# Design review: an antibody Fv against an MmcQ/YjbR family protein

The target was an MmcQ/YjbR family DNA-binding protein from Paenibacillus ginsengarvi, possibly a single domain of it. Its site comprised a helix spanning E70 to F78, the acidic loop after it, and a neighbouring stretch from E100 to R113.

Target sequence: MNSETVGLLQPFKEVKGLAITINDVRQIALSLPKTDEVEHWDKPSFRVNGKIYAVVQKDGVSVTVKTTREEREALTTFEPEIYSVPTNFQRLHYMIVNTERIRKDDFRSVLVRAWRLVASKHIVKTYDEQRSK

Starting Fv: VH: EVQLVESGGGLVQPGRSLRLSCAASGFDISNYAFHWVRQAPGKGLEWVSGILVPIGLIDYADSVKGRFTISRDNAKNSLYLQMNSLRAEDTALYYCAKRRPRKGTSPGDNDYWGQGTLVTVSS VL: DIQMTQSPSSLSASVGDRVTITCRASQSVYNSVNWFQHKPGKAPKLLIYGAGKLQSGVPSRFSGSGSGTDFTLTISSLQPEDFATYYCQQYLSSKVTTFGQGTKLEIK

Predicted structure:
């Protein structure tokens, strides 16, 4: 068996790697404990106990997510085509994710981290215990 | 001036463990992204694991998930690869590589690779 | 995961020749492609980043082009020191990257 060619057996398989729809955002967010979808000035928002962790913007491809100063600095430095911080966010702990440029698994991770920032410690602990089993 | 030095490679039996180290000098790892990349004898480069150090974001190649763990120690300016349940196909020269940030233009932002450390998994 | 397919797997060329190596991604990686040169006993060396930007200290005979799924590395006039294996690499995300299988360039 030629190991050099094993990875080439399916070279033209169609992959939907970067297309994230608003329904994908909903599916991911609503799978997280205690998440509610609430309209925020005509935009879908996702919250825990009223605290916003994600908002789908009017263009349908930008998603504002809760973050930390450290996280957004790192992500905008290494992935500026995916993550950005508008000037009006300077004192806020949010960043914008371009869903046309991010892998779905990475976006899921971003939403989970955003949710962790607004969910109670008890909810997060319960979530982590269920996933470790 | 900027240097990455891998160590901890050696000969080991299948099913055993090894811990690789990557010592950085000339820059602070806490602000950068890194990869472990390996090259099996007669093969090409294969990505193994990556870390975005400032916030600890980590991922692994499917072939090593559940067996390998990437980590860092900012105080020692070092990265590590804990390799458990080693298999013959893990035999390779393992490189530690600093990834260039897309926004960086300073000398510390360049892509750098170590010389590699050899891991041989054989009965 | 994103697969990177290089072509050809190997080639032989003479000093002074123009050499072209191609790389195809299984899905769009925009311009997030690097090209590396790897010589036996040495660490891989970055030649081209961002699909077409020349790394500092790399001779201008090296160039890269492409976007989306199709990428090309060109050596405009092959020199004896260019004997090496060349790899493309996609780096669309900061955590995950993949390499092409490599192209071995031999000098006649």

Binder residues are marked HC (heavy chain) or LC (light chain) and numbered sequentially along each chain; unmarked residues are the target's. All structures and outcomes here were computed, not measured. Each round was compared with the template, the best design up to that point.

## Contacts along the helix and flanking loops

Round 1 paired HC L57V with LC Y30L. The leucine had rested against R113, while the tyrosine lay on R101 and hydrogen-bonded to the E100 backbone. Predicted affinity decreased. The variant could not be placed reliably, perhaps because both smaller side chains fell short of their arginines.

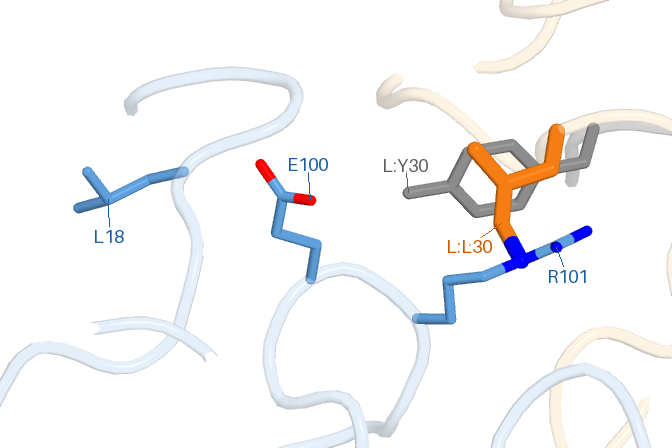
LC Y30L near L18, E100 and R101, with the old side chain gray, the new one orange and target residues blue. Here and below, any dashes link polar atoms that lie close in one sampled model; only those that persist from model to model count as bonds in the text.

Round 2 made HC Y32L/R102W. Both original residues had contacted F78, and the arginine also met P80 and formed salt bridges with E79 and E81. For modelled binding, the pair was harmful, and the pose was uncertain. Tryptophan gave up a positive charge beside two glutamates, a plausible cost.

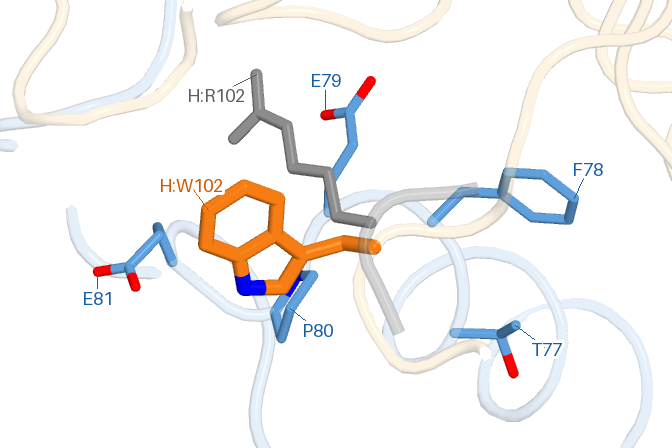
HC R102W beside target residues T77 through E81.

Round 3 combined HC K103T with LC S94N. The lysine had leaned on T77 and the serine on E79, each with a backbone hydrogen bond to its partner. The binding prediction weakened, with no dependable pose. Either new side chain may have disturbed a close backbone approach.

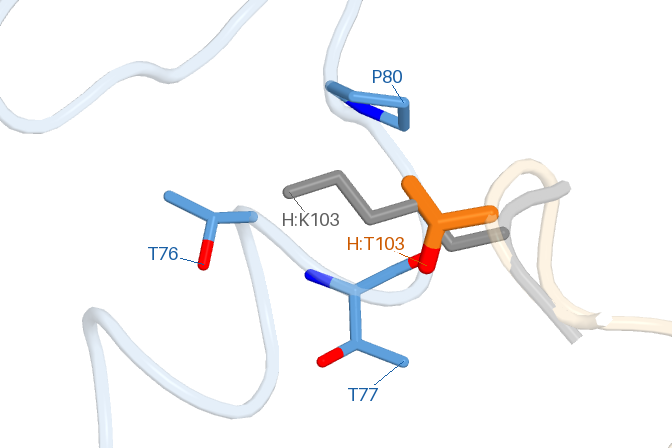
HC K103T with T76, T77 and P80.

Round 4 introduced HC I55V and LC L92I. The isoleucine had covered E70, E71, A74 and L75; the leucine only grazed L18, E79, I82 and R101. These substitutions were predicted to be detrimental. No convincing complex emerged, so reduced helix coverage by valine remained a conjecture.

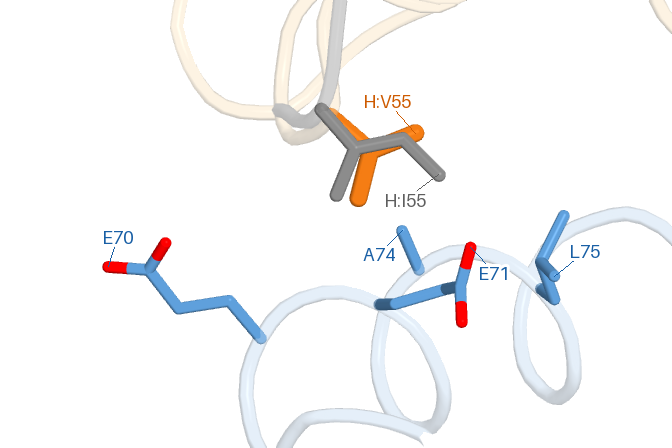
HC I55V, laid onto the template's pose, with E70, E71, A74 and L75.

Round 5 took HC N31I, at the fringe of F78, together with LC S94N, on E79. Predicted binding deteriorated and the placement was unresolved. Asparagine at LC 94 had now accompanied two setbacks, suggesting a poor fit, though it was never tested alone.

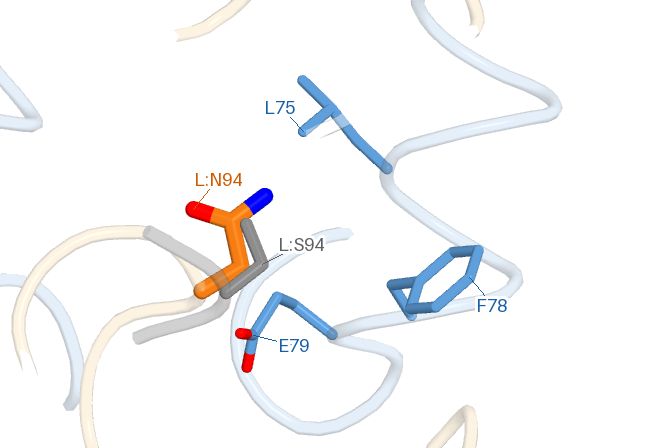
LC S94N with L75, F78 and E79.

Round 6 used HC Y32L/L57Q, replacing contacts with F78 and R113 respectively. Once these were introduced, the Fv became a weaker binder in the model, without a trustworthy pose. Losing either an aromatic neighbour for F78 or a hydrophobic one for R113 could have been responsible.

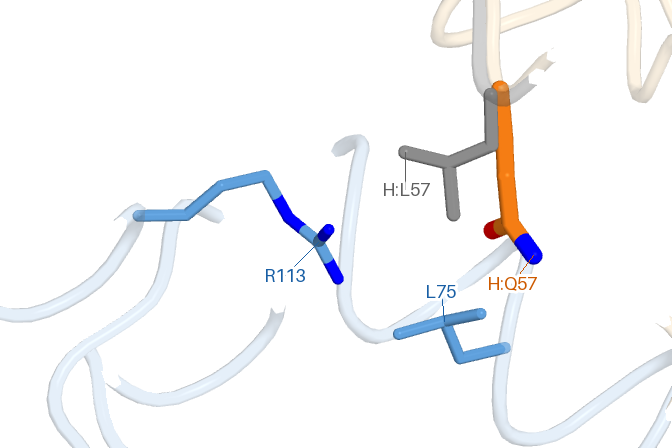
HC L57Q, laid onto the template's pose, near L75 and R113.

Round 7 tried HC N31H/L57V, where the old residues had brushed F78 and lain against R113. Computed affinity fell below the template's. With the pose in doubt, neither substitution could be singled out.

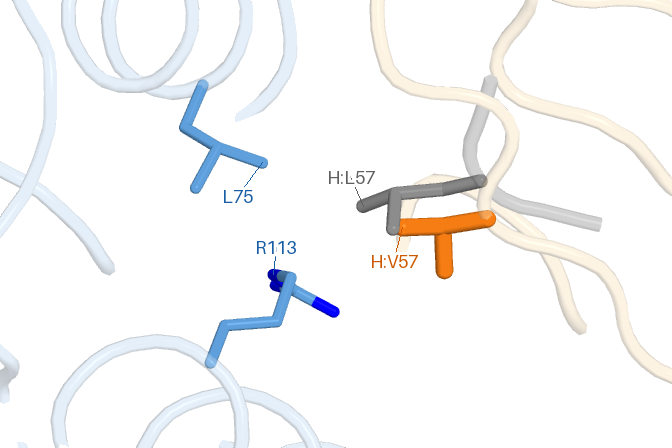
HC L57V near L75 and R113.

Round 8 joined HC L57V, at the R113 contact, to LC S28T, whose serine had skimmed L18. The combination was predicted to harm binding and gave no firm placement. HC L57V had now lost with three different partners, which suggested that leucine's reach mattered.

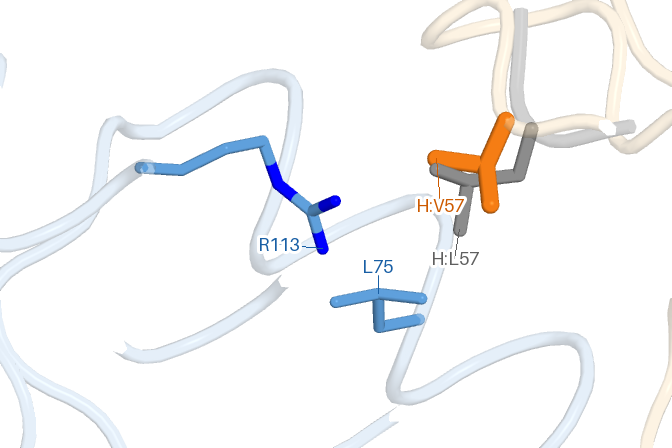
HC L57V with target residues L75 and R113.

Round 9 made LC S28N/Y30E, altering the faint L18 contact and the tyrosine on E100 and R101. The prediction was for weaker binding, again without a reliable complex. Glutamate might have paired with R101, but it removed a ring and brought negative charge near E100.

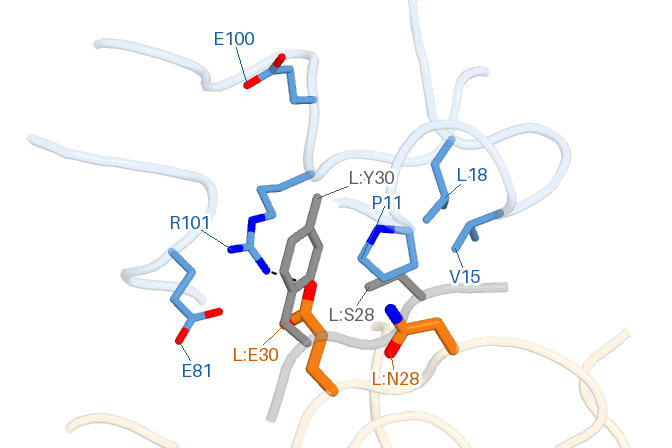
LC S28N/Y30E with P11, V15, L18, E81, E100 and R101.

## CDR-H3, CDR-L3 and their surroundings

Round 10 paired HC R102K with LC Y30F. The arginine had touched F78 and P80 and bridged to E79 and E81; the tyrosine had engaged E100 and R101. This pair was predicted to be beneficial and became the template. Lysine kept F78, P80 and the E81 salt bridge, lost the E79 bridge, and added a backbone hydrogen bond with T77. Phenylalanine stayed on R101 without the bond to E100. Credit could not be divided, but these substitutions preserved the charge and the ring that earlier ones had removed.

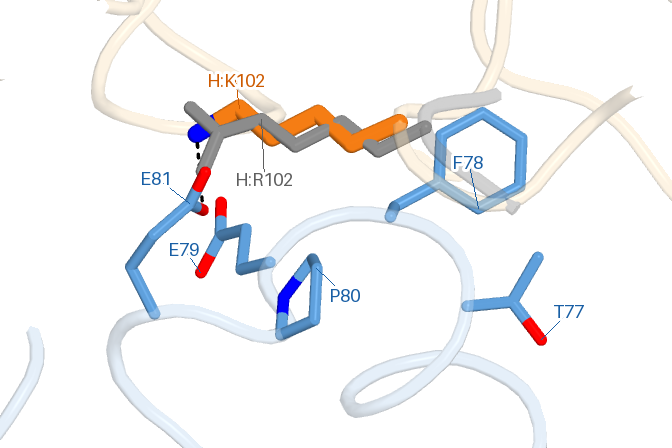
HC R102K with T77 through E81, the previous binder laid onto the variant's pose.

Round 11 introduced HC N31K/G108K. The asparagine had only grazed F78, and the glycine had no persistent target contact. Modelled binding improved, and both were carried forward. The pose shifted, yet HC K31 still only brushed F78 and HC K108 made no lasting contact. Added positive charge may have suited the acidic helix and loop, but direct contacts did not explain the gain.

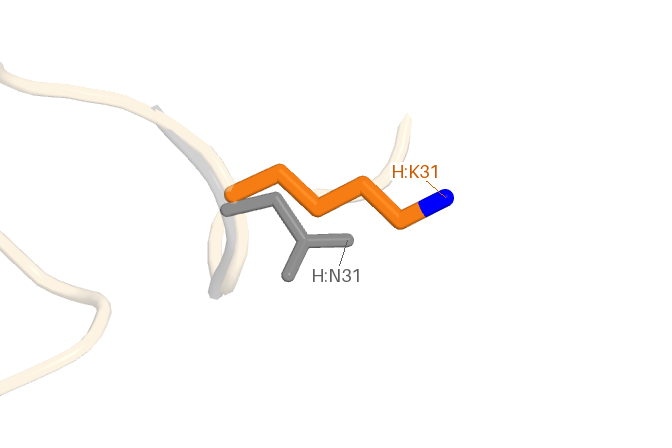
HC N31K, with no target residue close enough to draw.

Round 12 tested LC S94V alone. In this template the serine lay against F78 and E79, with a backbone hydrogen bond to the latter. The Fv became a tighter binder by prediction, and valine was retained. It kept all those contacts, while LC S93 came to rest on R103 and HC K102 lost its bridge to E81. A compact nonpolar side chain probably suited the surface beside F78 better than a polar one such as serine or asparagine.

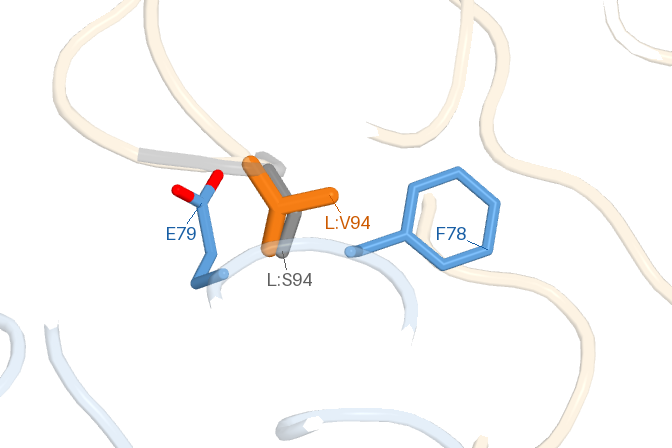
LC S94V with F78 and E79.

Round 13 made LC V33L, at a position with no sustained target contact. Predicted affinity roughly matched the template's, so the substitution was not kept. Leucine also stayed off the target, consistent with its having little effect.

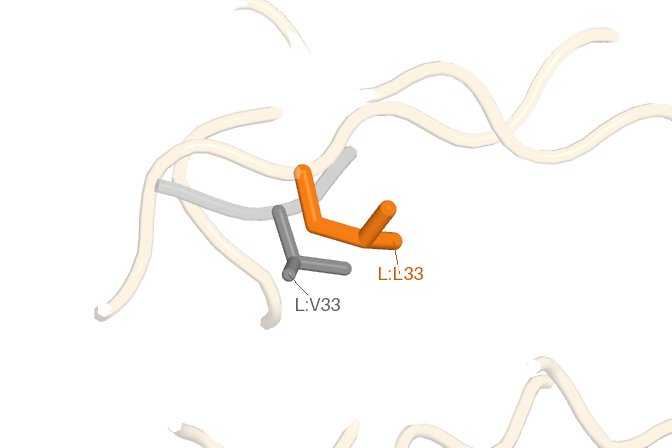
LC V33L, with no target residue within drawing range.

Round 14 combined LC L92R/K95G. The leucine now contacted L18, and the lysine formed a salt bridge with D106. In the computed comparison, the pair was harmful. Arginine merely skimmed E79, I82, E100 and R101, and glycine held no contact. HC I55 also left E70, and hydrogen bonds from HC R99 to the F78 backbone and from LC S93 to D106 disappeared. Lost hydrophobic contact or a more flexible CDR-L3 may have loosened the wider interface.

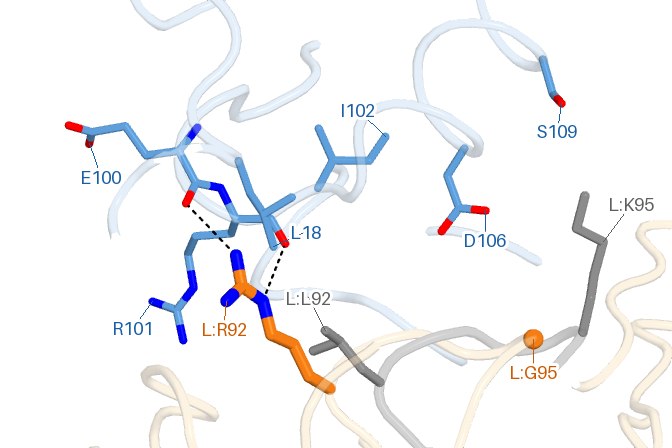
LC L92R/K95G with L18, E100, R101, I102, D106 and S109.

Round 15 paired HC D111G, at a position without a stable target contact, with LC K95T, at the D106 salt bridge. The binding prediction improved, making this the template. Neither new residue held a contact, and LC S93 came off R103, so the contacts offered no explanation. Removing a negative charge or reshaping a loop may have helped. The D106 bridge appeared dispensable, implying that its loss alone did not account for round 14.

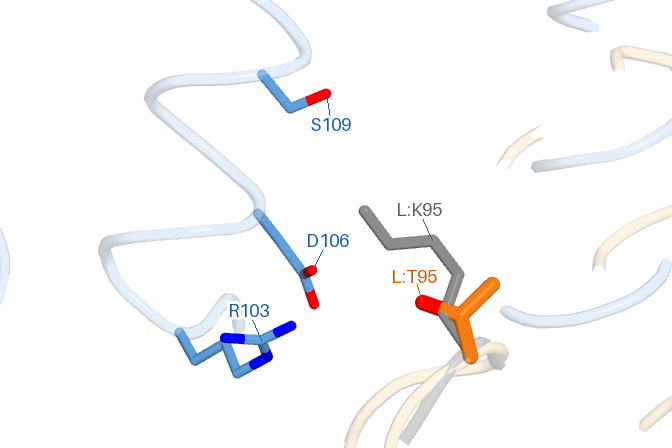
LC K95T with R103, D106 and S109.

## CDR-H1 and CDR-H2 against the helix

Round 16 made HC Y32L/I55M. The tyrosine had contacted F78, and the isoleucine E70 and E71. The pair was predicted to be detrimental and was dropped. Leucine still met F78, while methionine exchanged E70 for L75 and R113 and kept E71. HC P54 gained E70 and LC S93 regained R103, but HC K103 lost P80. The extra contacts may have fitted less well, and HC Y32L had now featured in three losses, always with a partner.

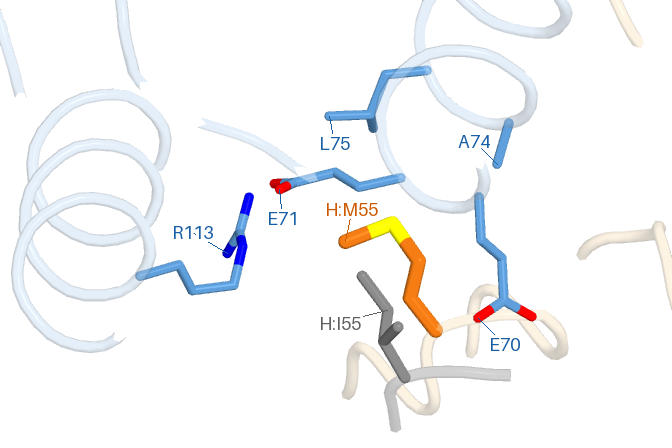
HC I55M with E70, E71, A74, L75 and R113.

## The complete interface

The best design came from round 15 and carried HC N31K/R102K/G108K/D111G and LC Y30F/S94V/K95T. Its predicted binding was far better than the starting Fv's, and its modelled interface was confident.

Final Fv: VH: EVQLVESGGGLVQPGRSLRLSCAASGFDISKYAFHWVRQAPGKGLEWVSGILVPIGLIDYADSVKGRFTISRDNAKNSLYLQMNSLRAEDTALYYCAKRRPKKGTSPKDNGYWGQGTLVTVSS VL: DIQMTQSPSSLSASVGDRVTITCRASQSVFNSVNWFQHKPGKAPKLLIYGAGKLQSGVPSRFSGSGSGTDFTLTISSLQPEDFATYYCQQYLSVTVTTFGQGTKLEIK

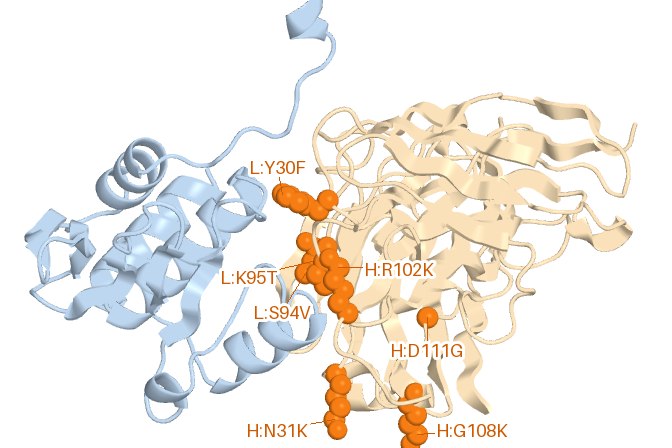
The final complex, with the target pale blue, the binder pale orange and side chains that differ from the start as orange spheres.

The predictions favored enclosing F78 with aromatic and nonpolar surfaces, supplied by HC Y32, A33, L52 and P101 and LC V94. Valine at LC 94 was the only gain isolated to one substitution. The acidic loop was best served by positive side chains, with HC R99 and K102 both bridging to E79 in the final model, while the backbones of HC K102 and K103 bonded to T77. Around this core, the models preferred isoleucine at HC 55 on the helix, leucine at HC 57 against R113, and a ring at LC 30 on R101, where the hydroxyl was expendable.

On the evidence of paired substitutions, the predictions argued against leucine at HC 32, shorter or polar residues at HC 57, tryptophan at HC 102, threonine at HC 103, asparagine at LC 94, and arginine at LC 92 combined with glycine at LC 95. They favored preserving the fit around T77, F78 and E79 over keeping every outlying salt bridge.